# Refining a minibinder against a dinitrogenase cofactor biosynthesis protein

The starting design is a helical minibinder of 76 residues that rests its first and third helices against its target, a dinitrogenase iron-molybdenum cofactor biosynthesis domain-containing protein. All structures and outcomes here are computed predictions, plausible but untested by experiment.

Target sequence: MITRERGISMTGKIRIACATDDEETLISGHFGSAKIYMIYDIDMDTGTITFIRKVENTSPEEREHGDPEKARSVSEILKDAHVLLCCAMGKNIIRMRKKYCIVVSNETNIRNALERLRDRSNLISEQMNRGSNKDREIIRI

Starting design: MSPRSRERRDLRLLEDGYDGFKAALAANPGFSYEDFLAFFADVRRYLRRQGVSEQSIAMLREVLQEDFDEAMKARQ

Folding the sequences together gives this model.
């Protein structure tokens, strides 16, 4: 018997990527330009928020005008994320909404934003259960 | 139509234009800047007919320009 998971498991944890320059606040610029990504899990059953890891945004050779693009480096950092948590949407939403659930927060403090998102986690579940990423709405908290 | 439903529809239309561009770019190794301009002119005309704002259309152009530039650099 083969058990198949279609990516995100709604009986477990939702992985949230937070773009930050200071580990405490969400950046005001484009999500892909952050110095640091803070990765958290929210347990869908208990509401527990767990810090998973910090990843520095080290695009190879970026100061040398070397390719690879920042998008490739950020894509590896975010490959296991379900949700992107940000303060503002830039033009990159056109690229990212297809792969991720996008959450825009008025709260810039990461911990406060995560708590607000946890309290509204049914919105995430609703978006993740849609049949097409193109049908997803941007969640605003 | 609610503001949120319109936003979602407009985003889908922009994403469709983006997907079409990526497909056209991938299908033609000789895709030139003239091809880019022609592609975008058609997409812009369509998006205008659908009622998508000039601000959103301009955002799409910026995204397409960035991906075009990266593709041209990778092909050198």
């Amino acid at each position: 018997m083969i058990t198949r998971e279609r990516g995100i498991s709604m009986t477990g944890k939702i992985r949230i990527a937070c773009a930050t320059d200071d580990e405490e606040t969400l950046i005001s610029g484009h999500f892909g330009s952050a110095k640091i990504y803070m990765i958290y899990d929210i347990d869908m059953d208990t509401g527990t928020i767990t810090f998973i890891r910090k990843v520095e945004n080290t695009s190879p050779e970026e100061r040398e005008h070397g390719d690879p693009e920042k998008a490739r480096s950020v894509s590896e950092i975010l490959k296991d994320a379900h949700v992107l948590l940000c303060c503002a949407m830039g033009k990159n939403i056109i690229r990212m909404r297809k792969k991720y659930c996008i959450v825009v927060s008025n709260e810039t403090n990461i911990r406060n934003a995560l708590e607000r998102l946890r309290d509204r986690s049914n919105l995430i579940s609703e978006q993740m259960n849609r049949g097409s990423n193109k049908d997803r709405e941007i969640i605003r908290i | 139509m609610s503001p949120r439903s319109r936003e979602r529809r407009d985003l889908r239309l922009l994403e469709d234009g983006y997907d079409g561009f990526k497909a056209a770019l991938a299908a033609n190794p000789g895709f030139s800047y003239e091809d880019f301009l022609a592609f975008f002119a058609d997409v812009r005309r369509y998006l205008r007919r659908q009622g998508v704002s000039e601000q959103s259309i301009a955002m799409l152009r910026e995204v397409l320009q960035e991906d075009f530039d990266e593709a041209m650099k990778a092909r050198q």

The binder's Leu11, Leu14, Tyr18, Met59 and Leu60 gather around a hydrophobic patch formed by the target's Ile93 and Ile94. Around it, acidic binder residues pair with the target's Lys91, Arg95, Arg97, Lys98, Lys134 and Arg140. The charges reverse where the binder's Arg8 and Arg12 meet a target loop carrying Asp135 and Glu137.

Each candidate is made from the best design so far, called the parent, and is compared with it. Mutations are always in the binder.

## 1. Leu11Tyr

According to the prediction, the Leu11Tyr variant binds the target far worse than the parent. Leu11, on helix 1, nestles against the target's Ile93 and Arg97. With tyrosine there, the binder has no reliable placement, so its new contacts are unknown. The larger ring and its polar hydroxyl probably fit poorly in a space that suits leucine.

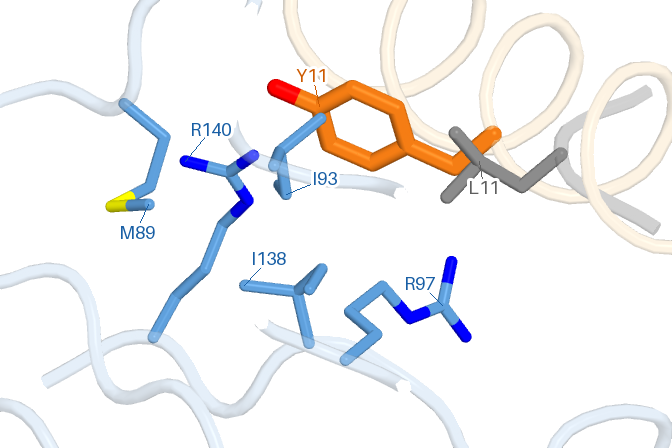
Leu11Tyr, with the old side chain in gray, the new one in orange, and target residues including Ile93, Arg97 and Ile138 in blue. Each close-up shows one of several predicted models, with close polar atoms joined by dashes; only those that persist from model to model count as bonds in the text.

## 2. Met59Arg

The predicted binding verdict for Met59Arg is much worsened. Met59, on helix 3, lies against the target's Lys91 and Ile94, and the variant finds no convincing docked position. Arginine brings a positive charge close to a lysine and a hydrophobic side chain, a likely mismatch with both.

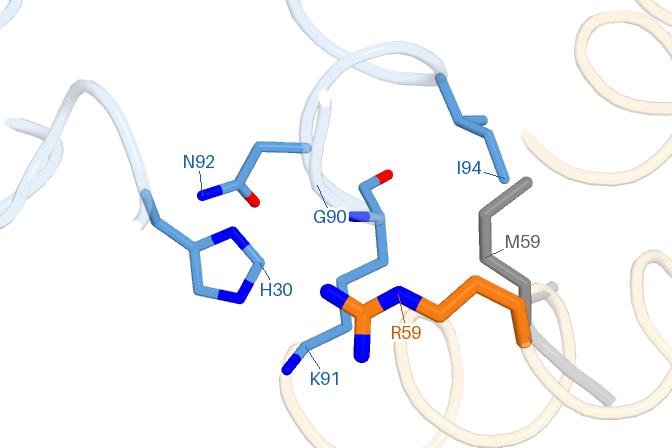
Met59Arg, laid onto the parent's pose, near the target's Gly90, Lys91 and Ile94.

## 3. Arg12Met + Asp19Glu + Leu60Gly

The model's output for Arg12Met + Asp19Glu + Leu60Gly is severely impaired binding. In the parent, Arg12 forms a salt bridge with the target's Asp135, Asp19 pairs with its Lys98 and Lys134, and Leu60 touches its Ile94. The candidate cannot be placed with confidence. Glycine removes a hydrophobic side chain and tends to loosen helices, which makes it a suspect, but the three effects cannot be separated.

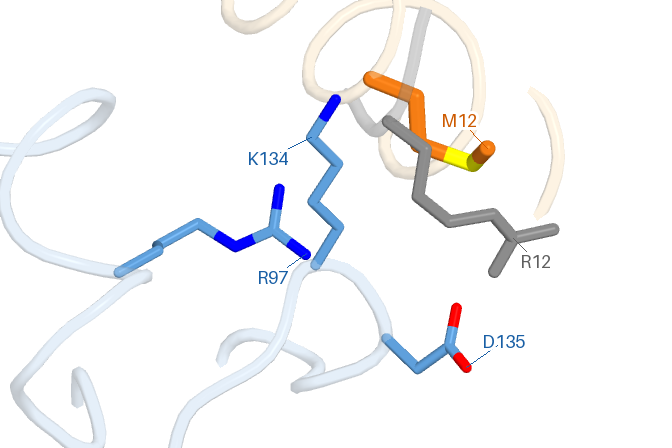
Arg12Met beside the target's Arg97, Lys134 and Asp135.

## 4. Lys73Arg

When introduced into this binder, Lys73Arg has essentially no effect on predicted binding. Lys73, near the end of helix 3, makes no lasting contact with the target, and arginine only grazes the target's Pro68. Keeping the same charge at the fringe of the interface seems to matter little. The starting design remains the parent.

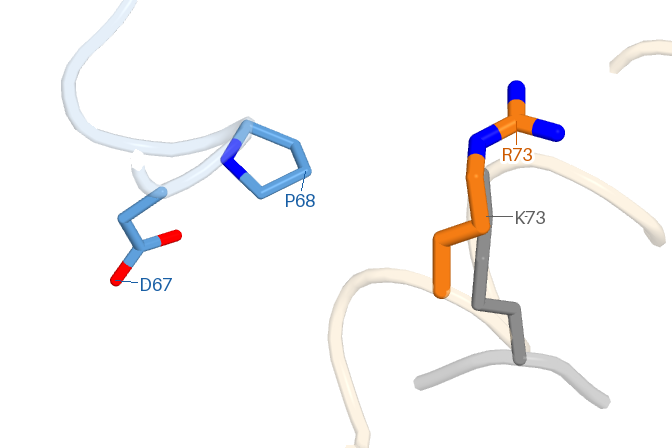
Lys73Arg with the target's Asp67 and Pro68.

## 5. Glu15Tyr

The Glu15Tyr variant is predicted to bind far more weakly than the parent. Glu15, on helix 1, both leans on the target's Ile94 and forms a salt bridge with its Arg97. Tyrosine adds bulk and cannot supply that charge, and either change might explain why no dependable complex emerges.

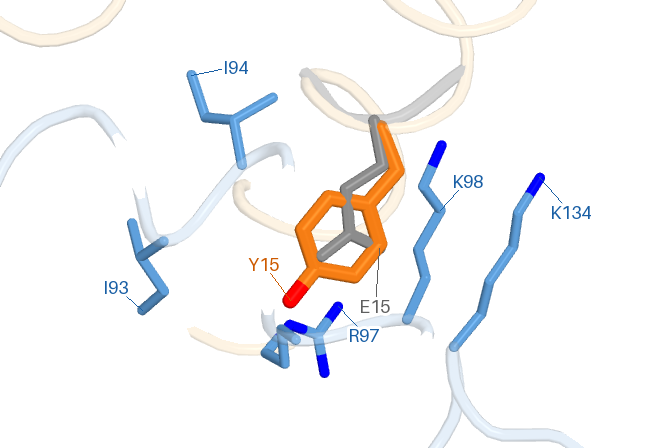
Glu15Tyr, overlaid on the parent's pose, among the target's Ile94, Arg97 and Lys98.

## 6. Glu70Asn

For Glu70Asn, the computed verdict is worsened binding. Glu70, on helix 3, has no steady partner on the target, whereas asparagine rests against the target's Pro68. The contacts do not explain the loss, and they show that an added contact need not make a better design.

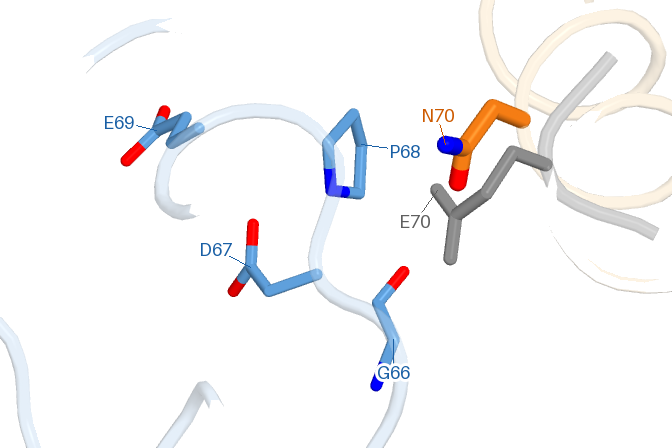
Glu70Asn near the target's Gly66, Asp67, Pro68 and Glu69.

## 7. Arg12Asn + Glu15Ala + Met59Gln

For Arg12Asn + Glu15Ala + Met59Gln, the model reports greatly impaired binding. The mutations remove the charges that pair with the target's Asp135 and Arg97, and put a polar amide where methionine meets its Lys91 and Ile94. The binder's position becomes uncertain, and this candidate alone cannot show which change is responsible.

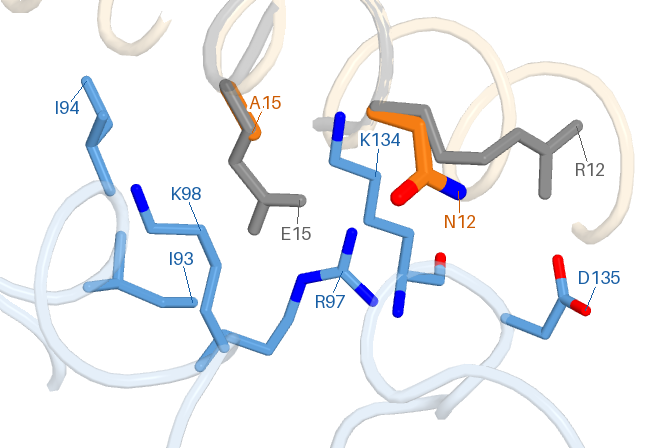
Glu15Ala and Arg12Asn, laid onto the parent's pose, with the target's Ile94, Arg97, Lys134 and Asp135.

## 8. Met59Tyr

Placed in this binder, Met59Tyr sharply impairs predicted binding. No trustworthy arrangement replaces methionine's packing against the target's Lys91 and Ile94. Tyrosine is uncharged, so charge repulsion cannot explain every loss at this position. An inference that covers arginine, glutamine and tyrosine is that the site prefers a slim, nonpolar side chain.

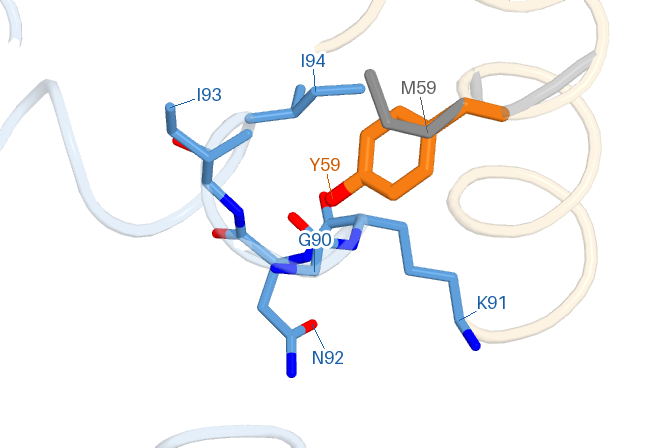
Met59Tyr, superimposed on the parent's pose, beside the target's Gly90, Lys91 and Ile94.

## 9. Tyr18Glu + Tyr46Ser + Lys73Arg

According to the prediction, Tyr18Glu + Tyr46Ser + Lys73Arg binds better than the parent. On helix 1, Tyr18 lies against the target's Ile94 and Arg95, while its replacement forms salt bridges with Arg95 and Lys98. Binder positions 46, on helix 2, and 73 have no stable target contact before or after. Elsewhere, the binder's Glu15 gains packing against the target's Lys98, and Met59 loses touch with the target's Ile94.

An acid facing basic residues is the most visible explanation, but Tyr18Glu is not tested alone, and the other mutations may act indirectly. All three carry forward into the new parent.

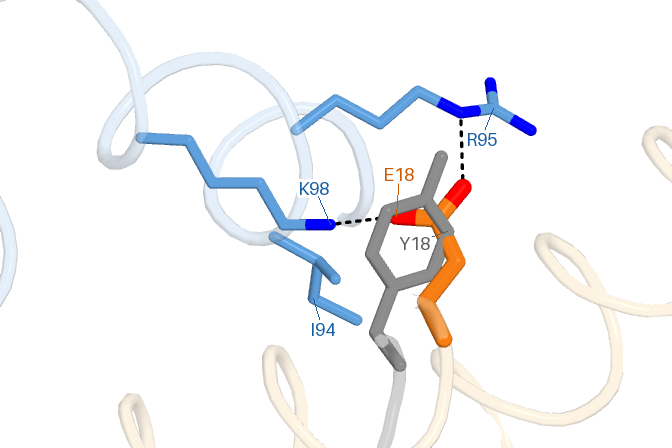
Tyr18Glu with the target's Ile94, Arg95 and Lys98.

## 10. Leu14Ile + Glu15Tyr + Asp19Glu

The modelled verdict on Leu14Ile + Glu15Tyr + Asp19Glu is much weaker binding. In the parent, Leu14 and Glu15 both touch the target's Ile94, Glu15 pairs with its Arg97, and Asp19 pairs with its Lys98 and Lys134. The candidate has no well-defined binding position. Glu15Tyr was very damaging alone and may suffice here, so little can be learned about its conservative companions.

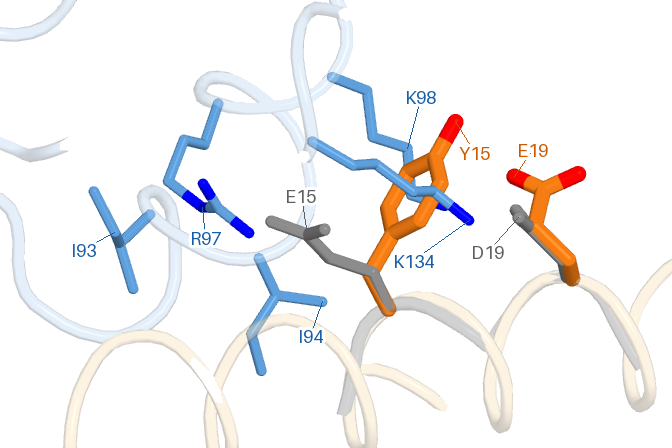
Glu15Tyr and Asp19Glu, laid onto the parent's pose, near the target's Ile94, Arg97, Lys98 and Lys134.

## 11. Arg4Ala

The model's output for Arg4Ala is improved binding. In the parent, Arg4, at the start of helix 1, forms a salt bridge with the target's Glu137. Alanine only brushes that residue, but the binder's Arg8 gains a hydrogen bond to the backbone of the target's Asp135.

Alanine favors helices, and it removes a positive charge that sat near the target's Arg140 in the starting design. Either effect could outweigh the lost salt bridge. This candidate becomes the parent.

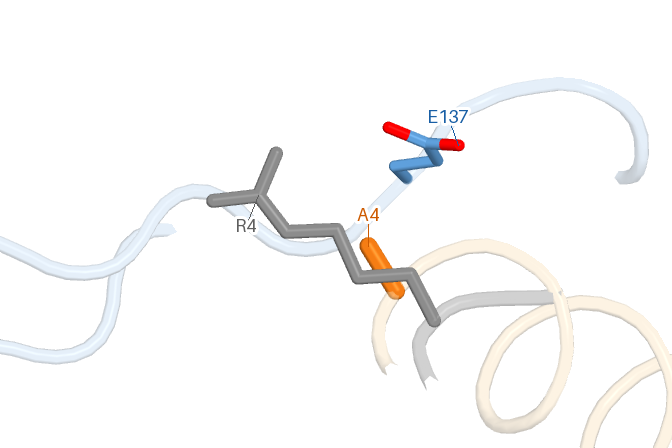
Arg4Ala beside the target's Glu137.

## 12. Arg8Pro

Introducing Arg8Pro is expected to impair binding severely. Although it sits near the like charge of the target's Arg130, Arg8 holds the target's loop through packing, a salt bridge with Glu137 and the hydrogen bond to Asp135. Proline cannot make those polar contacts and probably distorts helix 1 as well. The model cannot settle on a complex.

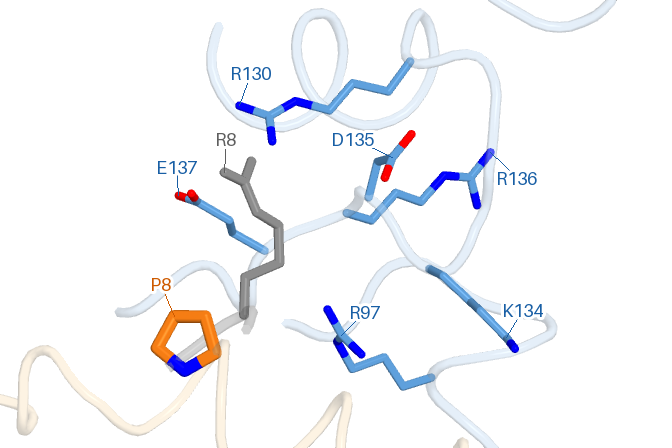
Arg8Pro with the target's Arg130, Asp135 and Glu137.

## 13. Arg12Asn

The prediction has the Arg12Asn variant binding better than the parent. Arg12, on helix 1, lies along the target's Lys134 and pairs with its Asp135. Asparagine keeps the packing and trades the salt bridge for hydrogen bonds to the target's Arg97 and Lys134 backbone. A short, neutral amide plausibly suits these basic neighbors. Elsewhere, the binder's Val63 gains contact with the target's Ile94, while the target's Lys134 loses its packing with Glu15 and its salt bridge with Asp19.

Arg12Asn joins the parent. The loss in candidate 7 now points toward Glu15Ala, Met59Gln or both, although that candidate had a different parent.

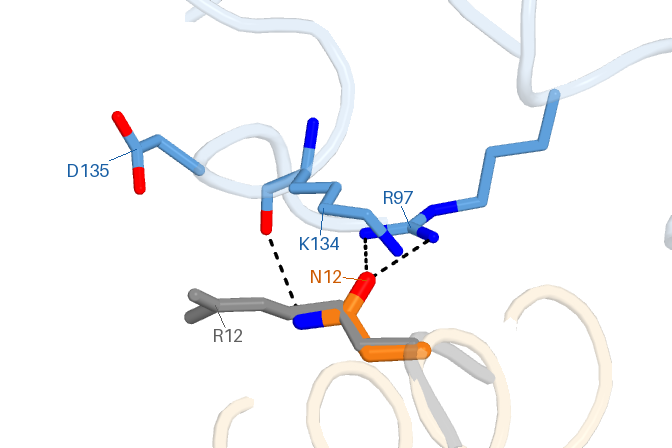
Arg12Asn among the target's Arg97, Lys134 and Asp135.

## 14. Leu14Phe

The predicted verdict for Leu14Phe is greatly worsened binding. Phenylalanine still touches the target's Ile94, as leucine does, but other contacts along helix 1 change. The binder's Ala4 and Ser5 let go of the target's Glu137, and Leu11 leaves its Ile93, while Glu15 gains a hydrogen bond to its Asn133. The larger ring may keep its own contact at the cost of shifting the helix.

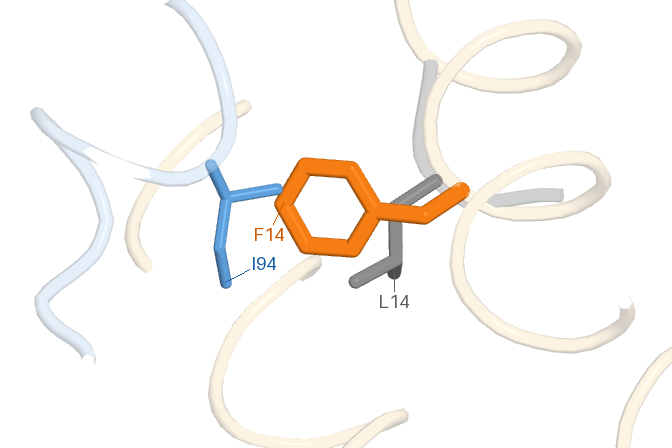
Leu14Phe beside the target's Ile94.

## 15. Arg8Leu

For Arg8Leu, the model returns strongly impaired binding. In the current parent, Arg8 rests against the target's Asp135 and Glu137, and with leucine the binder lacks a credible placement. Leucine is comfortable in helices, so helix distortion cannot explain the results for both it and proline. This acidic stretch of loop appears to want a long, positively charged partner.

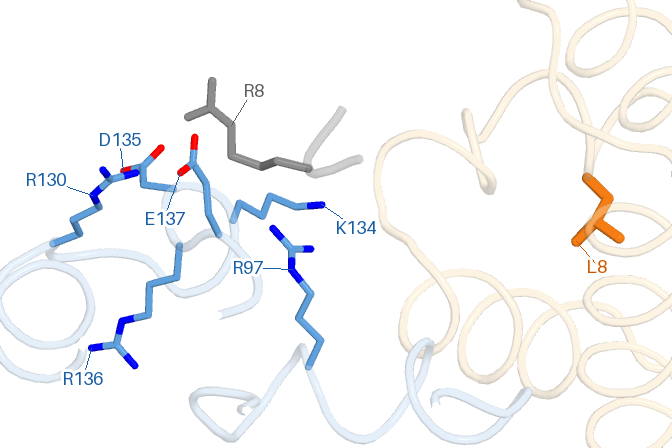
Arg8Leu, overlaid on the parent's pose, near the target's Arg130, Asp135 and Glu137.

## 16. Leu60Lys

When introduced into this binder, Leu60Lys greatly weakens predicted binding. Leu60 reaches from helix 3 to the target's Ile94, and the variant cannot be docked reliably. Lysine probably pays a high price for bringing a charge into this hydrophobic cluster, so the parent stays unchanged.

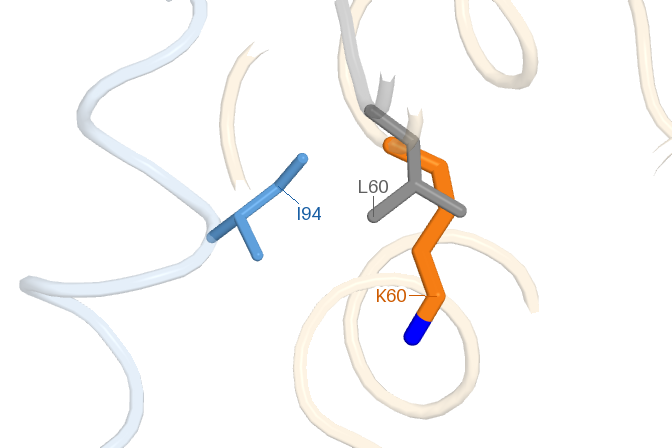
Leu60Lys, laid onto the parent's pose, beside the target's Ile94.

## The final design and what the target wants

The best design is candidate 13, which carries Arg4Ala + Arg12Asn + Tyr18Glu + Tyr46Ser + Lys73Arg. It is predicted to bind far better than the starting design, and its interface is modelled with confidence.

Final design: MSPASRERRDLNLLEDGEDGFKAALAANPGFSYEDFLAFFADVRRSLRRQGVSEQSIAMLREVLQEDFDEAMRARQ

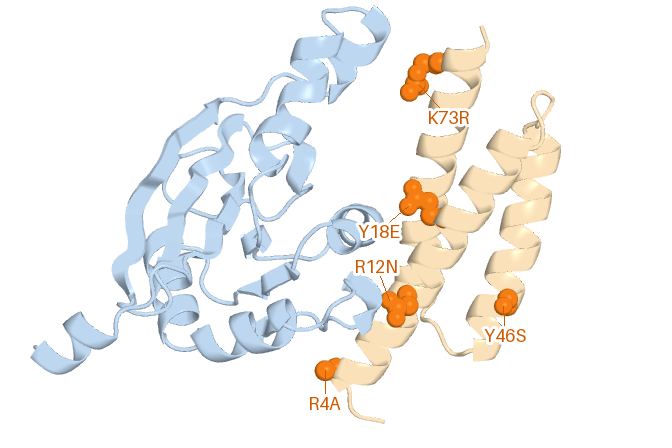
The final complex, with the target in pale blue, the binder in pale orange, and side chains that differ from the start as orange spheres.

The predictions favor moderately sized, nonpolar side chains on and beside the target's Ile93 and Ile94: leucine at binder positions 11, 14 and 60, and methionine at 59. Around that center they favor acids. The binder's Glu15 pairs with the target's Arg97, Glu18 with its Arg95 and Lys98, and Asp19 with its Lys98. The binder's Glu7, Asp16, Glu62, Glu66 and Asp67 add salt bridges and Val63 adds packing, though none of these is tested by mutation.

Along the target's loop, the predictions favor alanine over arginine at binder position 4, arginine at 8 and a hydrogen-bonding asparagine at 12. They disfavor aromatic rings at 11, 14, 15 and 59, positive charges at 59 and 60, proline or leucine at 8, and asparagine at 70.